The target is a DNA repair protein MmcB-related protein from Alphaproteobacteria, possibly a single domain of it: MGYAPLAEVTLPNGRRADLMALGRKGDIIIVEVKSGLEDFRIDRKWPDYAPYCDGFYFAVAPYFPEGILPDEPGLIVADAFGGAVIREAPVAPLAPARRKALTLAFARLGAMRAAGVKADTL

The starting binder is an antibody Fv: VH: QVQLVQSGAEVKKPGSSVKVSCKASGGSFRKEPIGWVRQAPGQGLEWMGVIFPGFGVSDYPQRFQGRVTITADESTATAYMELRSLRSDDTAVYYCARISSYYRNSDVFDYWGQGTLVTVSS VL: DIQMTQSPSSLSASVGDRVTITCRASDMISNWLNWYQHKPGEAPKLLIYSASNLHTGVPSRFSGSGSGTDFTLTINNLQPEDFATYYCQQLVSSDYSFGGGTKVEIK

The site centers on the target helix spanning Pro96 to Ala105, the loop before it, and nearby patches around Pro12 and Pro51. Numbering is sequential along each chain. Binder residues are labelled heavy or light; all others are the target's. Every structure and outcome here comes from computation, not measurement. Each variant is compared with the baseline, the best design so far.

## Heavy P33R/R104T

What if CDR-H1 gains an arginine while CDR-H3 gives one up? Predicted binding is greatly reduced, and no reliable pose emerges. Heavy Pro33 lies beside Arg98, which might repel an arginine, and threonine cannot reproduce heavy Arg104's salt bridge with Glu72. Either mutation could be responsible.

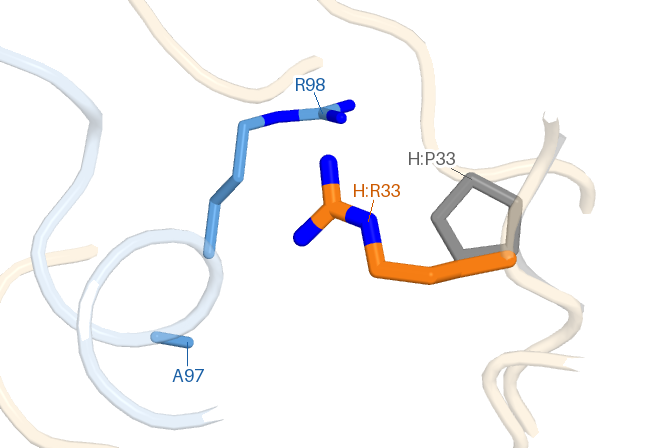
Heavy P33R near Ala97 and Arg98, overlaid on the baseline pose, with the old side chain gray, the new orange and target residues blue. These views use one predicted model apiece and draw its polar contacts as dashes; a bond that most other predictions lack is treated as absent in the text.

## Heavy F52L/D107I

How do aliphatic side chains fare at these CDR-H2 and CDR-H3 positions? The modelled interface deteriorates severely, leaving the pose uncertain. In the baseline, heavy Phe52 rests against Arg98 and Ala101, and heavy Asp107 forms a salt bridge with Arg98. The variant removes both of that arginine's main partners at once.

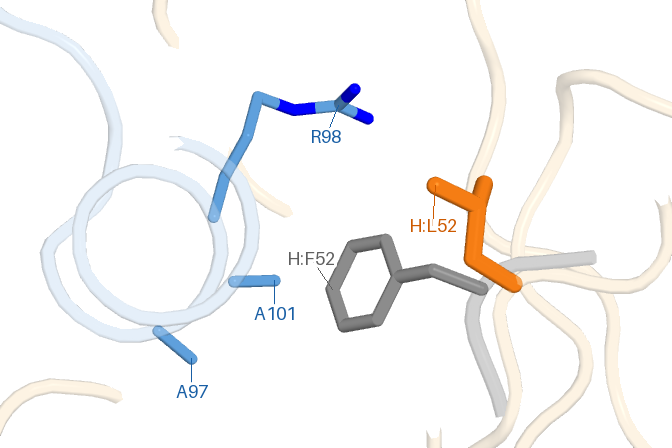
Heavy F52L, overlaid on the baseline pose, with Ala97, Arg98 and Ala101.

## Heavy R104A, light W32F

What follows from shrinking a side chain on each chain? Predicted binding is reduced. Heavy Ala104 loses the Glu72 salt bridge and finds no steady partner. In CDR-L1, light Trp32 covers Leu94, Ala95 and Pro96, whereas the smaller ring meets only Pro93. The two effects cannot be separated.

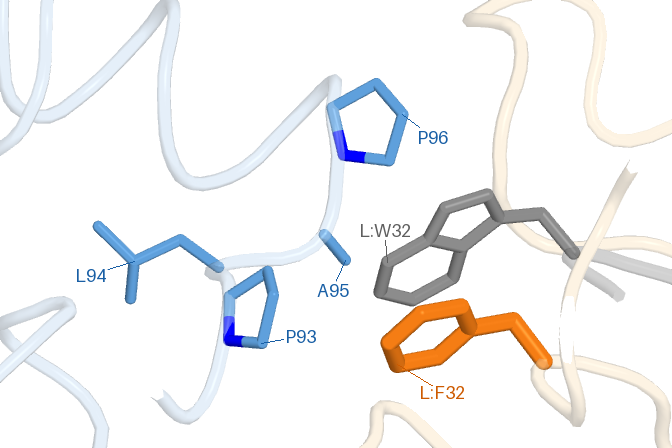
Light W32F beside Pro93, Leu94, Ala95 and Pro96.

## Heavy F52I, light Y96L

And if branched side chains replace two aromatics? The modelled interface deteriorates sharply, with no dependable pose. Heavy Phe52 and CDR-L3's light Tyr96, which touches Ala97, both lie against the target helix. Their flat rings may matter more than hydrophobicity alone.

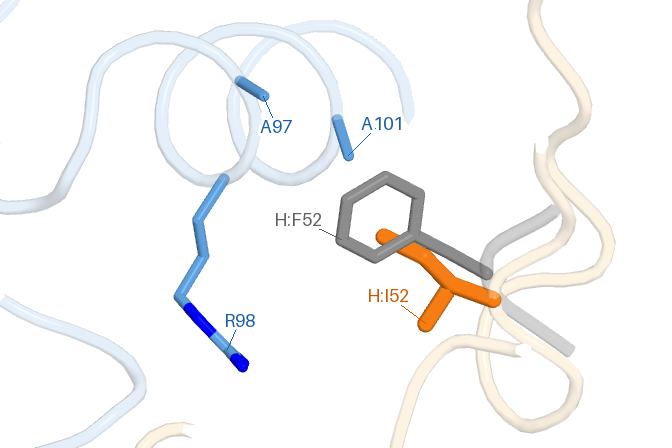
Heavy F52I with Ala97, Arg98 and Ala101.

## Heavy K31S, light V92R

What happens when CDR-H1 sheds a positive charge and CDR-L3 acquires one? The modelled interface improves greatly, and this pair enters the baseline. Heavy Ser31 keeps the lysine's contact with Asn13 and adds Pro12. Light Arg92 only grazes Pro96, which the valine pressed against, but light Ser94 now meets Pro96 and Ala97, and light Tyr96 reaches Pro96. Light Trp32 lets go of Leu94. CDR-L3 seems better seated, though neither mutation can claim sole credit.

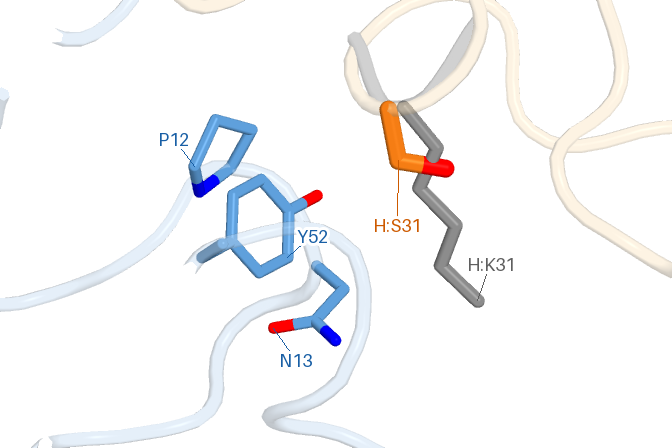
Heavy K31S beside Pro12, Asn13 and Tyr52.

## Light R92M/S94E

How does CDR-L3 respond to a methionine and a glutamate? Predicted binding is reduced. Light Glu94 gains a salt bridge with Lys100 but lacks the serine's contact with Ala97. Light Met92 stays marginal, and light Tyr96 slips off Pro96. The added charge pair apparently does not repay the lost fit.

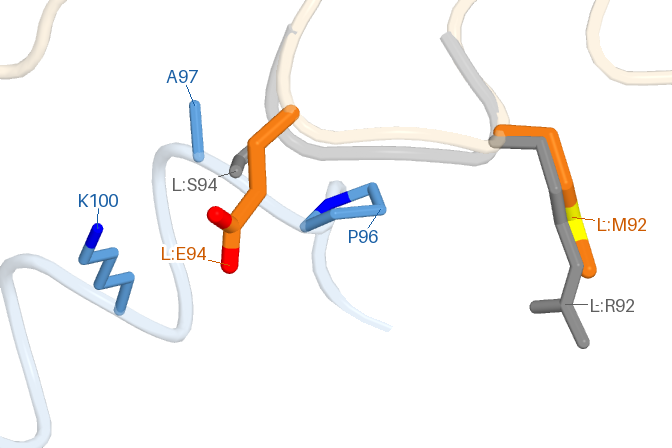
Light S94E and R92M with Pro96, Ala97 and Lys100.

## Heavy F55L

What does leucine do in place of this CDR-H2 ring? Predicted binding is improved, and the mutation is carried forward. Heavy Leu55 gives up Tyr52 but retains Pro12, Ala101, Leu102, Ala105 and Leu122. This largely aliphatic pocket may accommodate leucine more comfortably, although the contacts alone do not explain the gain.

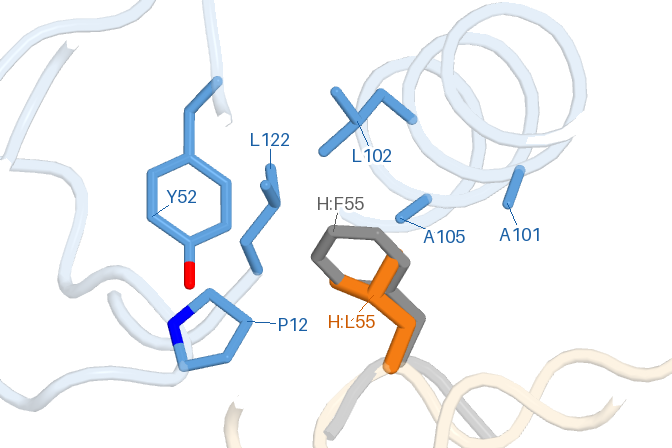
Heavy F55L among Pro12, Tyr52, Ala101, Leu102, Ala105 and Leu122.

## Heavy V50I, light R92V

What if light position 92 returns to valine while heavy position 50 grows? The modelled interface deteriorates. Heavy Ile50 loses the valine's faint touch on Ala97. Light Ser94 leaves Pro96 and Ala97, and light Tyr96 leaves Pro96, undoing the earlier CDR-L3 gains. This suggests that light Arg92 positions its neighbors, though the heavy mutation may contribute.

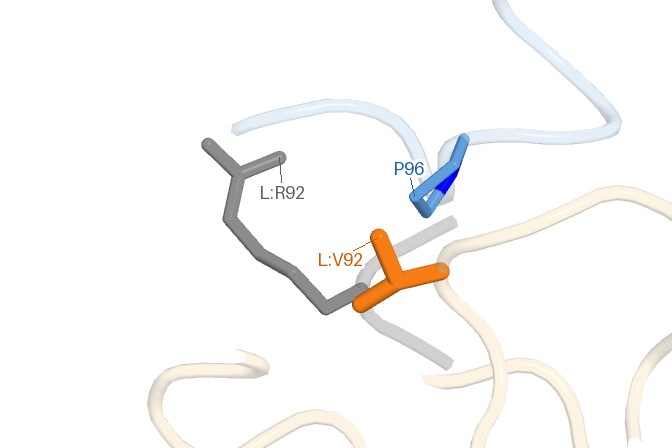
Light R92V next to Pro96.

## Heavy G54W

How is tryptophan received at this CDR-H2 glycine? Predicted binding is reduced. Where glycine only brushes Pro12 and Leu122, the ring settles against Pro12 and Leu102, while heavy Leu55 loses Pro12, Leu102 and Leu122. Despite new CDR-H3 contacts with Trp46 and Pro51, crowding the leucine out of its pocket seems costly.

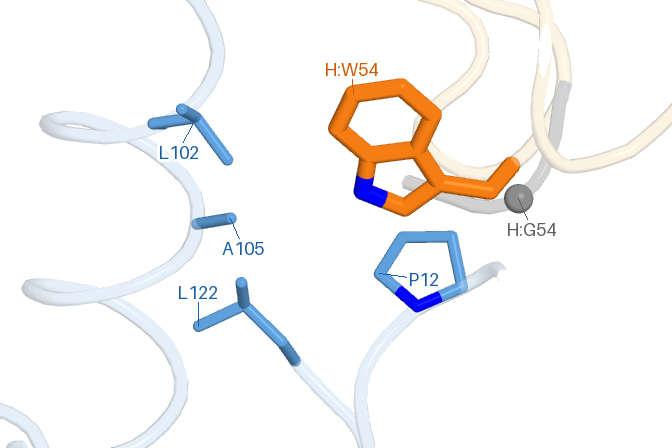
Heavy G54W with Pro12, Leu102, Ala105 and Leu122.

## Heavy L55F, light Y96Q

What comes of restoring one ring and removing another? Predicted binding is essentially unchanged, so the baseline stays. Heavy Phe55 regains Tyr52. Light Tyr96 now contacts Pro96 and Ala97 and hydrogen-bonds to the Ala97 backbone, whereas glutamine merely skims Ala97. The contacts do not explain why this loss is tolerated.

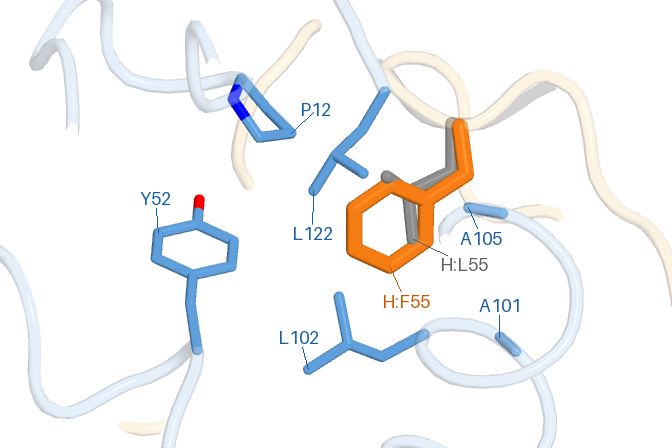
Heavy L55F among Pro12, Tyr52, Ala101, Leu102, Ala105 and Leu122.

## Heavy L55Q

How does a polar side chain of similar size compare with leucine? The modelled interface deteriorates drastically. Of the pocket residues, heavy Gln55 keeps only Ala105. Contacts shift elsewhere too: heavy Asn105 leaves Ala92, and heavy Tyr103 meets Trp46 and Ala50. An amide is probably a poor match for this hydrophobic pocket, which accepts both leucine and phenylalanine.

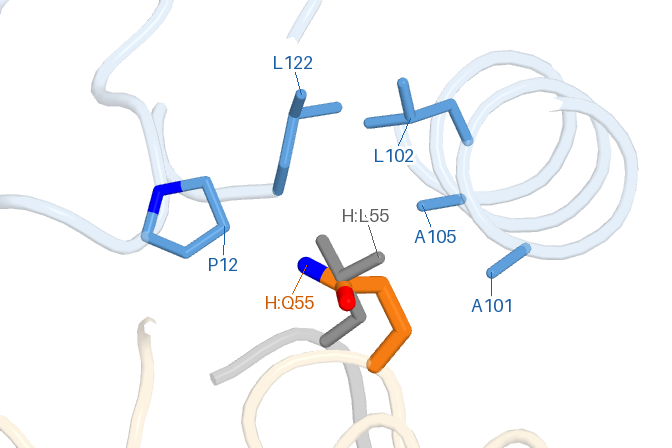
Heavy L55Q with Pro12, Ala101, Leu102, Ala105 and Leu122.

## Heavy S101G, light Y96K

What about glycine in CDR-H3 and lysine in CDR-L3? Predicted binding is much reduced. Heavy Gly101 loses the serine's slight contact with Pro51 and Arg98, and light Lys96 lacks the tyrosine's packing and hydrogen bond. The salt bridge from heavy Asp107 to Arg98 also breaks. A looser loop, or a positive charge near Arg98, could be the cause.

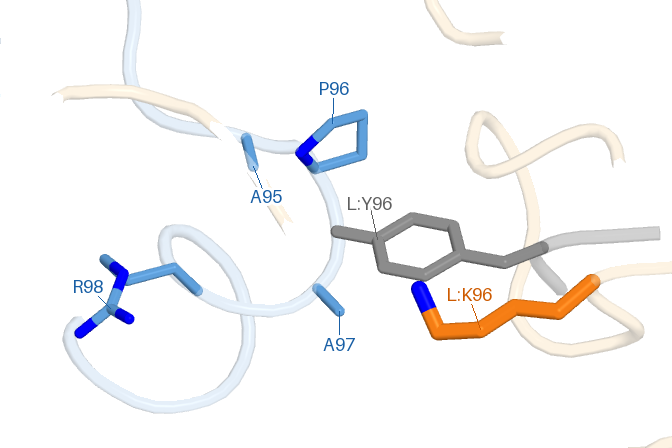
Light Y96K beside Ala95, Pro96, Ala97 and Arg98.

## Heavy S100Y, light S93D

What happens when two peripheral serines are replaced? The modelled interface improves, and both mutations join the baseline. Like the serines, heavy Tyr100 hardly meets Arg98 and light Asp93 hardly meets Pro96. However, heavy Ser101 now rests on Pro51, and heavy Asn105 hydrogen-bonds to the backbone of Ala50 and Cys53, while heavy Arg104 releases Glu72. The benefit appears indirect, perhaps through a repositioned CDR-H3.

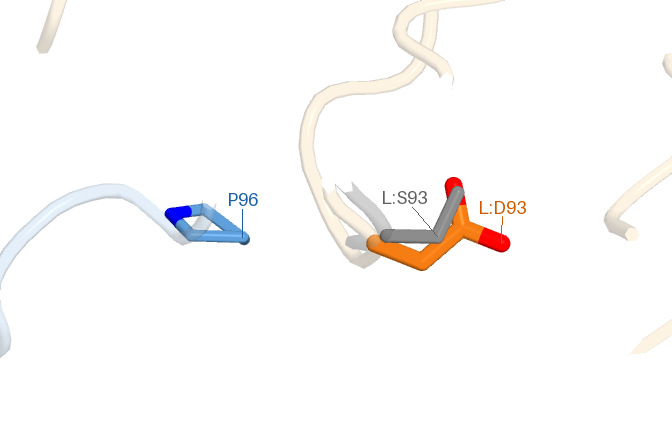
Light S93D next to Pro96.

## Heavy R30L, light Y96F

What if both positions become more hydrophobic? Predicted binding is reduced by a wide margin. In CDR-H1, heavy Leu30 stays near Pro12 but loses the arginine's faint contact with Thr121. Light Phe96 keeps Ala97 but loses Pro96 and the backbone hydrogen bond, and heavy Phe52 leaves Ala97. The missing hydroxyl may matter, but this pair does not isolate it.

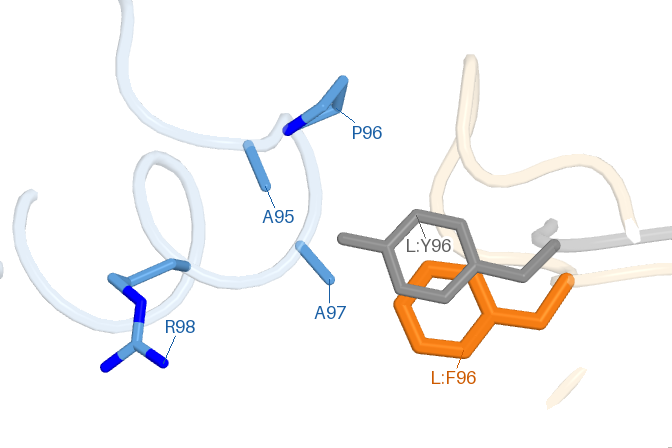
Light Y96F beside Ala95, Pro96, Ala97 and Arg98.

## Light Y96A

What does trimming this tyrosine to alanine do on its own? The modelled interface deteriorates. Light Ala96 makes no lasting contact, light Ser94 leaves Pro96, and heavy Ser101 leaves Pro51. Tyrosine therefore seems to help anchor the start of the helix, although the glutamine variant shows it is not always indispensable.

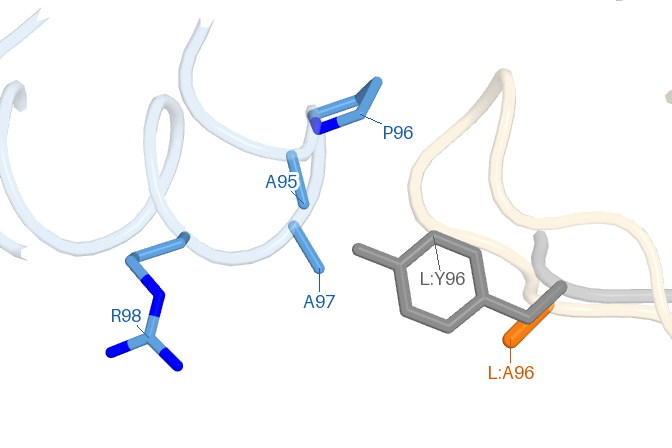
Light Y96A beside Ala95, Pro96, Ala97 and Arg98.

## Heavy F52L

How does this leucine fare without a companion mutation? Predicted binding is reduced. Heavy Phe52 spans Ala97, Arg98 and Ala101, whereas leucine reaches only Ala101. Heavy Pro33 moves against Arg98, but the ring's broad coverage of the helix is apparently hard to replace.

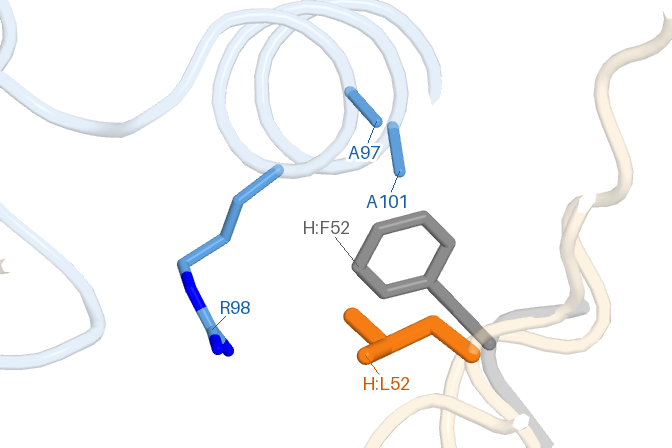
Heavy F52L with Ala97, Arg98 and Ala101.

## What the predictions favor

The best design carries heavy K31S/F55L/S100Y and light V92R/S93D. Its modelled interface is confident, and its predicted binding is greatly improved over the start: VH: QVQLVQSGAEVKKPGSSVKVSCKASGGSFRSEPIGWVRQAPGQGLEWMGVIFPGLGVSDYPQRFQGRVTITADESTATAYMELRSLRSDDTAVYYCARIYSYYRNSDVFDYWGQGTLVTVSS VL: DIQMTQSPSSLSASVGDRVTITCRASDMISNWLNWYQHKPGEAPKLLIYSASNLHTGVPSRFSGSGSGTDFTLTINNLQPEDFATYYCQQLRDSDYSFGGGTKVEIK

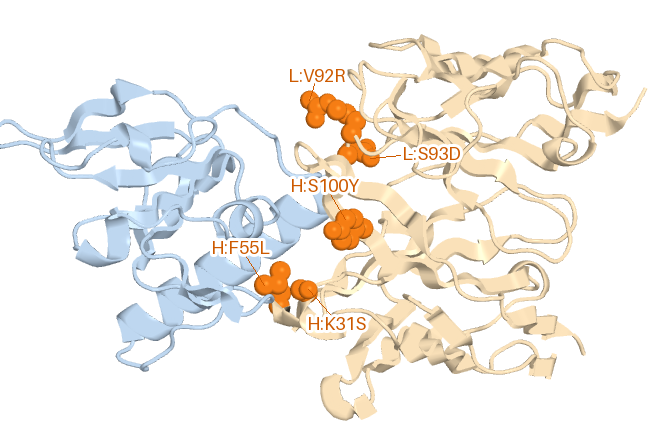
The whole final complex, with the target pale blue, the binder pale orange and side chains that differ from the start as orange spheres.

The predictions favor nonpolar cover along the target helix: a ring at heavy position 52, heavy Val57 against Ala101 and Leu104, and leucine at heavy position 55 in the pocket by Pro12 and Leu102, with a small glycine beside it. The helix's positive charges are met by heavy Asp107 at Arg98 and heavy Asp59 at Lys100.

Around Pro96, the favored arrangement uses the broad ring of light Trp32, a compact light Ser94 and light Tyr96 with its backbone hydrogen bond. At the edges, heavy Ser31 fits against Pro12 and Asn13, and heavy Asn105 offers polar groups to the backbone of Ala50, Cys53 and Ala92. Light Arg92, light Asp93 and heavy Tyr100 are worth keeping despite little direct contact, though each arrived as part of a pair.

The predictions argue against polarity at heavy position 55, bulk at heavy position 54, and trimming the rings at heavy position 52 or light position 96. They also discourage trading close fit for a salt bridge: the variant that adds one at Lys100 falls behind, while the best design does without the one at Glu72.